Mutating a minibinder against an ArsR family transcriptional regulator from Halobacteria

Target sequence: MRYRPQWMNDSDDTILEFLAETGAAFSKRGLEVNFEQRGINVSYSTIKRRTEKLENAGLIKCVEQKGSYYAISESGEQYLEGELDMDNISEPDKGKNGK

Starting binder: NKKKEEQEKLAEEALEKFLKLGLPGPVEDLAYSYASLFKRRYPDEDISFEFLYDFYLKKIKELQ

Computed backbone of the complex, before any changes:
């Protein structure tokens, strides 16, 4: 059973599950198109916000530095399997100097 | 050259498997996704991402 922290929501699980299932990297638009094909109702603006948070938390990663394509990280896979210690994964601050 | 031909053969064999995933999207996104999948599935192969991307983009366009 995975232990979802307070800062995560259903859209985060949706993104992580899709990336783990496919094993490939996707752009934010690529995620939107794939979700639309599957009848998954997650907007582009939500994808943009959640991919940023997931990357900052280390649950997804940019692949090959060639633009904004994302794949699931090892930590993201561990989260889905309930094997990640979420006490070590905190929500990224919104501007550290300004709190 | 012989190394390029071997790399192309392996990449094409892998692409045949990847196409079975049925991913939607523009050909450029598909080429990127499949190149990324190759690097993940075959981490010991010394084939650059750029080579894979360009090769897959060409092959996918040919299937149109």
């Amino acid at each position: 059973m995975r232990y979802r922290p307070q800062w995560m929501n259903d859209s985060d699980d949706t993104i992580l599950e899709f990336l783990a299932e496919t094993g490939a990297a996707f752009s934010k638009r690529g995620l939107e198109v794939n979700f639309e094909q599957r009848g998954i109702n997650v907007s582009y603006s939500t994808i943009k916000r959640r991919t940023e948070k997931l990357e900052n938390a280390g649950l997804i990663k940019c692949v090959e530095q060639k633009g904004s394509y994302y794949a699931i990280s090892e930590s993201g896979e561990q989260y889905l399997e309930g094997e990640l210690d979420m006490d070590n994964i905190s929500e990224p601050d919104k501007g550290k100097n300004g709190k | 050259n012989k190394k390029k031909e071997e790399q192309e053969k392996l990449a094409e064999e892998a692409l045949e498997k990847f196409l079975k995933l049925g991913l939607p999207g523009p050909v450029e996104d598909l080429a990127y996704s499949y190149a990324s999948l190759f690097k993940r599935r075959y981490p010991d192969e010394d084939i650059s991402f750029e080579f894979l991307y360009d090769f897959y983009l060409k092959k996918i366009k040919e299937l149109q």

All structures and binding outcomes here come from computer prediction, not measurement.

1. Q: Does the binder mutant D29→L, Y32→F, E50→W gain or lose predicted affinity relative to the starting design, our first reference? A: It loses affinity. In binder helix 2, D29 hydrogen-bonds to target Y69, while Y32 rests against target A25, K66 and Y69 and bonds to the V63 backbone. Neither replacement can make those bonds, which may explain why the mutant docks unreliably. E50, in helix 3, has no lasting contact.

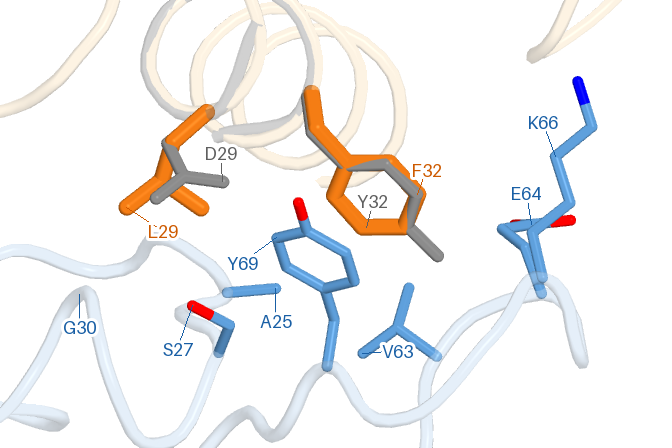
Y32→F and D29→L overlaid on the reference pose near target V63 and Y69, with old side chains gray, new ones orange and target residues blue. These views use one predicted model apiece and draw its polar contacts as dashes; the text counts only contacts that most of the models share.

2. Q: What is the net effect of D29→E, R40→F on predicted binding? A: A net loss, with no dependable pose. Phenylalanine forfeits the salt bridge from R40, in helix 2, to target E77. Glutamate keeps D29's charge but may reach too far for target Y69.

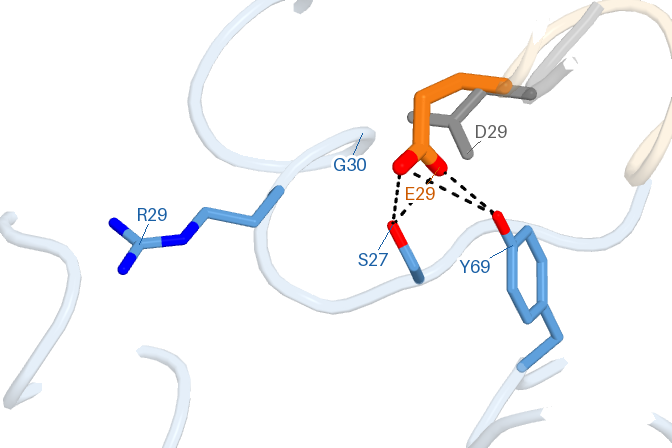
D29→E near target S27 and Y69.

3. Q: Would L23→S, L37→Y be expected to disrupt binding? A: Yes, and placement becomes uncertain. Binder loop residue L23 lies against target F26, a nonpolar contact that serine would serve poorly. Tyrosine may also crowd target G23, which L37 touches from helix 2.

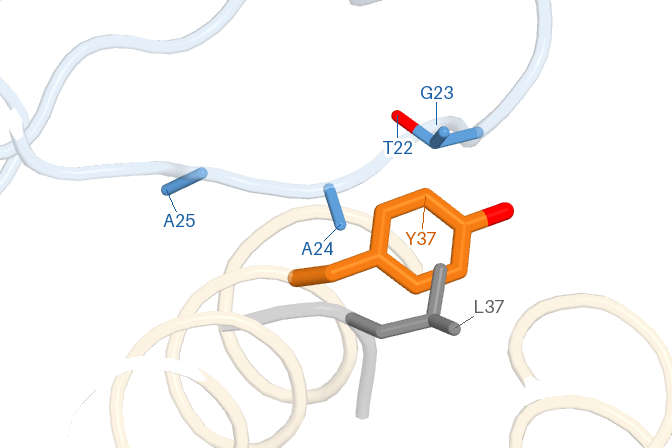
L37→Y near target G23 and A24.

4. Q: Predicted verdict on P24→Y, G25→F? A: Detrimental, with no clear docking. In the binder loop, P24 meets the target helix at V33, N34 and Q37, and G25 grazes target V33. Phenylalanine may not fit where glycine does, though the two mutations are not separated.

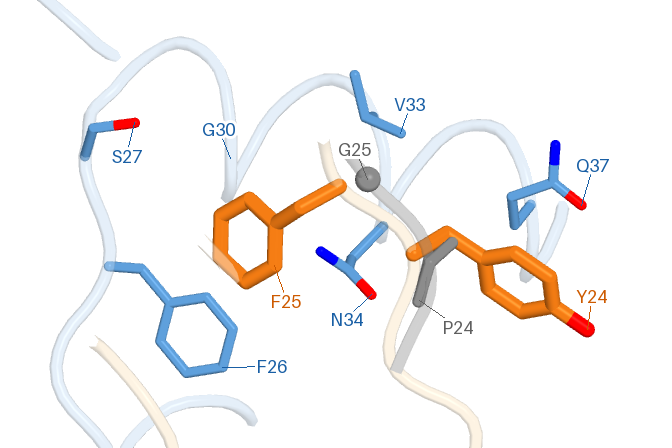
P24→Y and G25→F near target V33, N34 and Q37.

5. Q: Does F49→W, E50→M do anything to modelled binding? A: Yes, it weakens it and leaves the pose uncertain. F49, in helix 3, leans on target E64, while E50 has no stable partner. The mutant enlarges a ring and removes a charge, but the contacts do not reveal which matters.

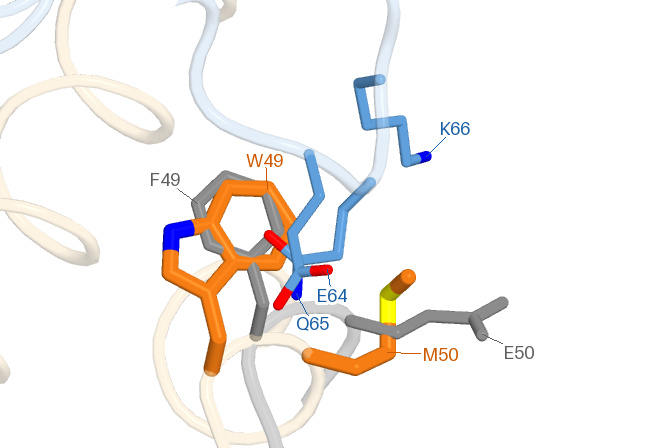
F49→W and E50→M near target E64, Q65 and K66.

6. Q: Does G22→A, Y32→F, Y34→L gain or lose predicted affinity? A: It loses affinity and docks unreliably. Binder loop residue G22 only brushes target Q37, and Y34, in helix 2, has no persistent contact. Y32→F again removes the hydroxyl available to the target V63 backbone, but changes in the binder's own shape could also contribute.

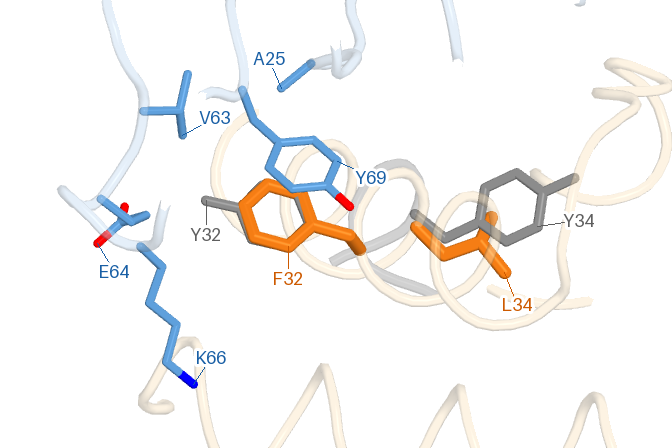
Y32→F and Y34→L overlaid on the reference pose near target V63, K66 and Y69.

7. Q: What is the net effect of F49→W, E50→D on predicted binding? A: A net gain, and this becomes the reference. Binder residue 49 trades target E64 for nonpolar V63, and Y32 loses its bond to that valine's backbone. Only position 50 differs from mutant 5, so aspartate outperforms methionine here. It has no stable contact, suggesting an indirect effect of charge.

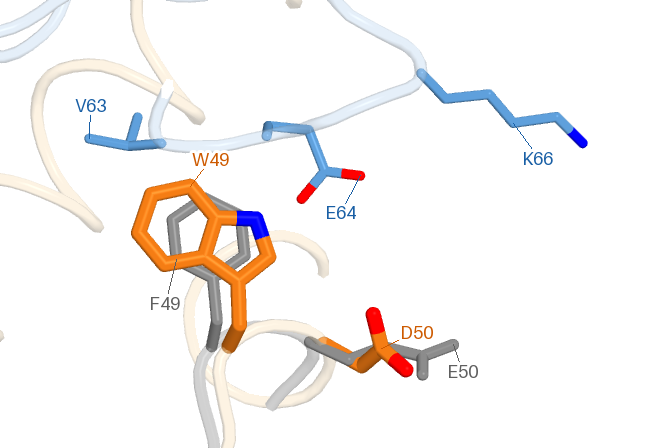
F49→W and E50→D near target V63, E64 and K66.

8. Q: Would Y32→P, S33→A be expected to disrupt binding? A: Yes, severely, leaving no credible pose. Proline probably distorts helix 2 where Y32 now meets target E64 and Y69. Alanine lacks the hydroxyl that bonds S33 to the target A25 backbone.

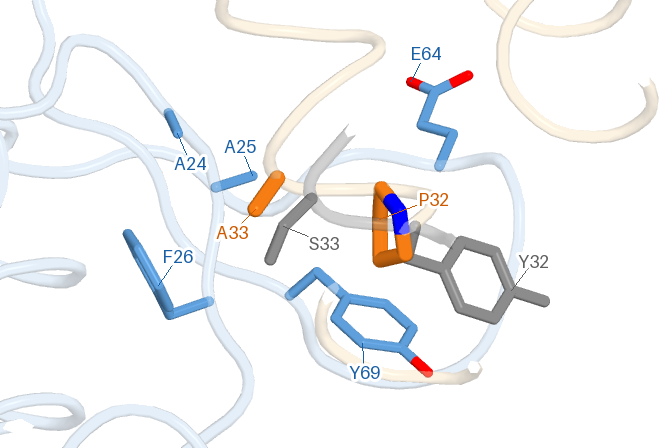
S33→A and Y32→P near target A25, E64 and Y69.

9. Q: Predicted verdict on D29→L, Y32→K, S33→F? A: Strongly detrimental, with docking unresolved. Leucine cannot make D29's hydrogen bonds to target S27 and Y69, nor phenylalanine S33's bond to target A25. Lysine puts a positive charge where Y32's ring meets target Y69. Any of these could contribute.

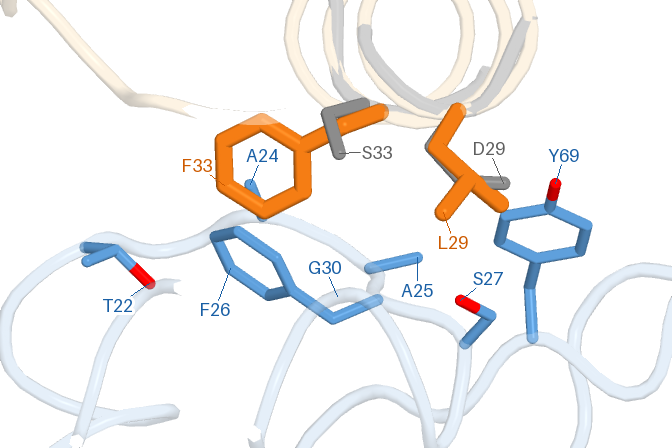
D29→L and S33→F overlaid on the reference pose near target A25, S27 and Y69.

10. Q: Does S33→D, L37→V do anything to modelled binding? A: Yes, it weakens it greatly, and no firm pose emerges. Charged aspartate cannot donate a hydrogen bond to the target A25 backbone as serine can. Valine, branched near the backbone, may sit awkwardly where L37 touches target A24.

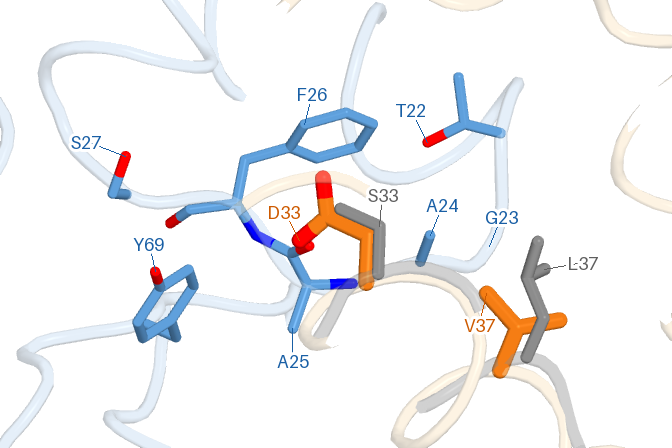
S33→D and L37→V overlaid on the reference pose near target A24 and A25.

11. Q: Does L21→M, P24→Y, S36→T gain or lose predicted affinity? A: It loses affinity, and its placement is doubtful. S36, in helix 2, nestles against target A25 and bonds to its backbone, so threonine's extra methyl may crowd it. P24→Y also alters the contact with the target helix, while L21, in helix 1, has no regular partner.

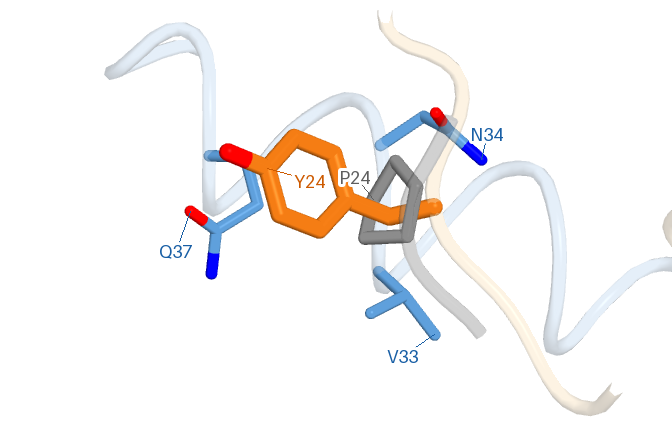
P24→Y near target V33, N34 and Q37.

12. Q: What is the net effect of G22→F, E28→R, R40→H on predicted binding? A: A large loss, without reliable docking. Histidine is shorter than R40 and mostly uncharged, so it probably loses the salt bridge to target E77. The other mutations add bulk near target Q37 and reverse a helix 2 charge that skims target Y69.

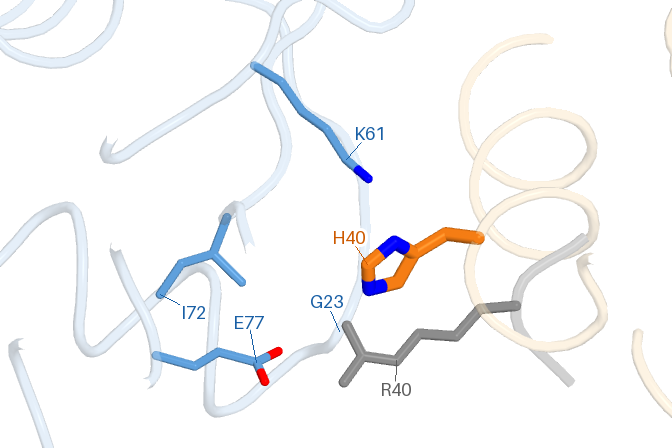
R40→H near target G23 and E77.

13. Q: Would P24→Y, Y32→V, W49→F be expected to disrupt binding? A: No, it enhances binding and becomes the reference. Y24 touches target V33 and Q37 and adds a backbone hydrogen bond to target N34, perhaps because tyrosine has the amide hydrogen proline lacks. V32 meets target K66 and Y69, and F49 moves to target Q65 and K66. The gain comes despite losing the bonds from D29 to target S27 and from S36 to target A25. P24→Y also appeared in two weaker mutants, so credit belongs to the combination.

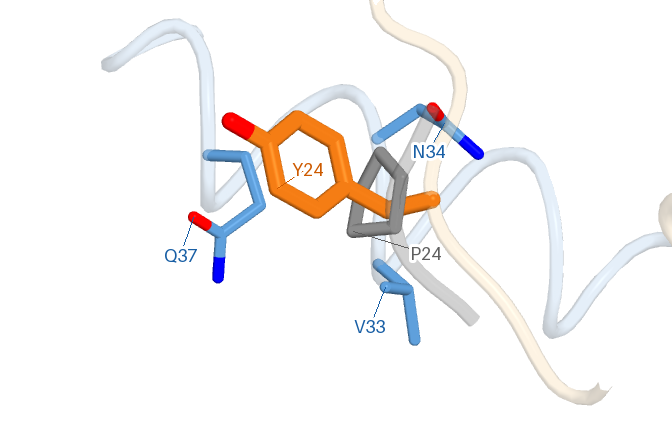
P24→Y near target V33, N34 and Q37.

14. Q: Predicted verdict on L23→A, D50→Y? A: Strongly detrimental, with no settled pose. Alanine probably cannot cover target F26 as L23 does. D50 only grazes target Q65, but tyrosine removes its negative charge, which may matter too.

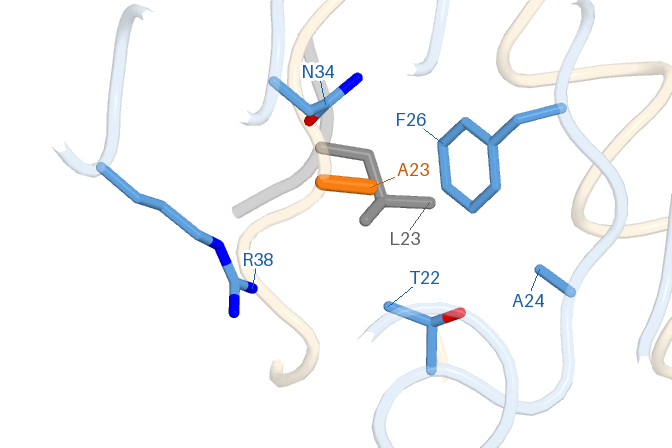
L23→A near target F26.

15. Q: Does Q7→K, L37→A do anything to modelled binding? A: Yes, it strengthens it greatly, giving a new reference. L37 touches target G23 and A24, whereas A37 touches only A24, and F49 releases target Q65. A smaller side chain may let helix 2 settle against the target loop. Position 7, in helix 1, has no lasting contact either way.

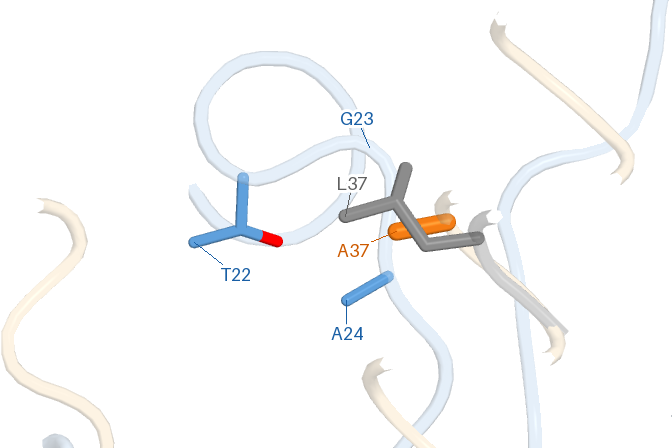
L37→A near target G23 and A24.

16. Q: Does L10→I, E12→Q, D46→G gain or lose predicted affinity? A: Neither to any real degree, so the reference stays. These helix 1 and loop positions have no stable target contact before or after. Binder R40 merely switches its hydrogen bond from the backbone of target A20 to that of I72.

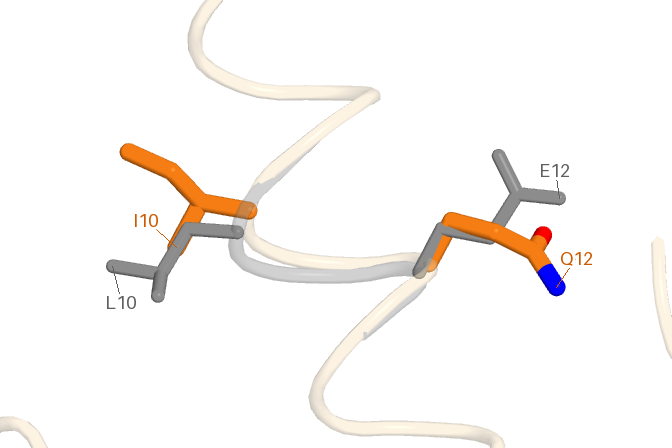
L10→I and E12→Q, with no target residue close enough to draw.

17. Q: What is the net effect of Y24→Q, S33→V on predicted binding? A: A net loss. Q24 keeps the backbone bond to target N34 and touches target V33 and Q37. V33 in the binder meets target F26 but gives up serine's bond to the target A25 backbone, a plausible cause. New contacts from L23 to target F18 and from S36 to target A25 do not compensate.

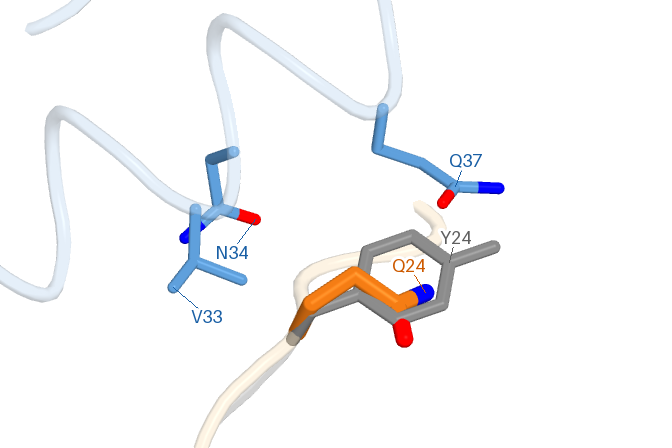
Y24→Q near target V33, N34 and Q37.

18. Q: Would L10→I, A37→L be expected to disrupt binding? A: Yes, severely. Leucine meets target G23 instead of A24, S36 stops resting on target A25, and R40 loses its bond to target A20. L23 gains target T22 and F49 regains target Q65, to little avail. Since L10→I was tolerated in mutant 16, bulk at position 37 is the likely cause.

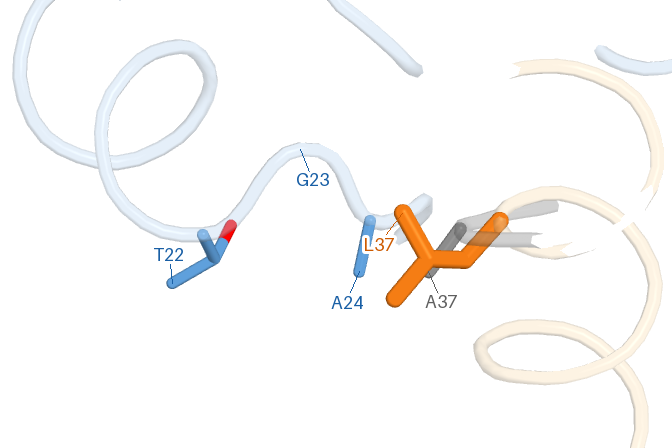
A37→L near target G23 and A24.

19. Q: Predicted verdict on V32→L, S36→Q? A: Detrimental. L32 keeps valine's partners, target K66 and Y69. Q36 reaches beyond target A25 to A24, V63 and A71, while F49 loses target K66. The larger side chains may hold the surfaces apart despite the added contacts.

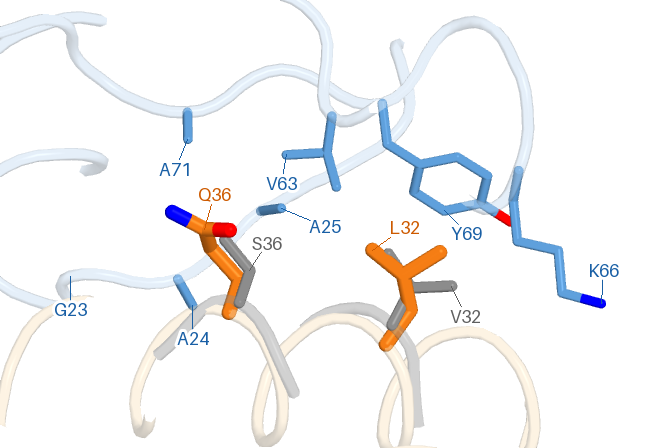
S36→Q and V32→L near target A25, V63, K66 and Y69.

The best design is mutant 15, which carries Q7→K, P24→Y, Y32→V, L37→A and E50→D. It has a confidently modelled interface and is predicted to bind far better than the start.

Final binder: NKKKEEKEKLAEEALEKFLKLGLYGPVEDLAVSYASAFKRRYPDEDISFDFLYDFYLKKIKELQ

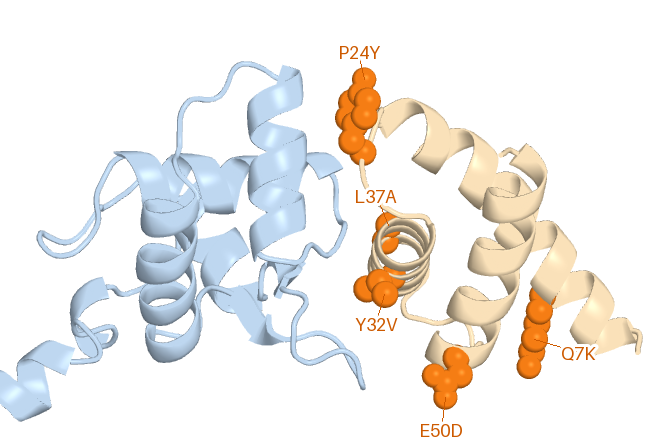
The final complex, with the target pale blue, the binder pale orange and side chains that differ from the start as orange spheres.

The predictions favor small binder side chains against the target's G23–A25 loop: alanine at 37, serine at 36, and serine at 33 to hydrogen-bond to the A25 backbone. Around them, they favor leucine at 23 against target F26, aspartate at 29 bonding to target Y69, and arginine at 40 pairing with target E77. Binder Y24 and L21 add backbone bonds to target N34 and R38. Compact V32 meets target Y69 and K66, and the rings of binder F49 and Y53 also rest on K66.

The predictions discourage adding bulk at 33, 36 or 37, shrinking L23, placing proline in helix 2, and losing the charges at 29, 40 or 50. Every mutant combined several mutations, so these preferences remain inferences, with alanine at 37 the best supported.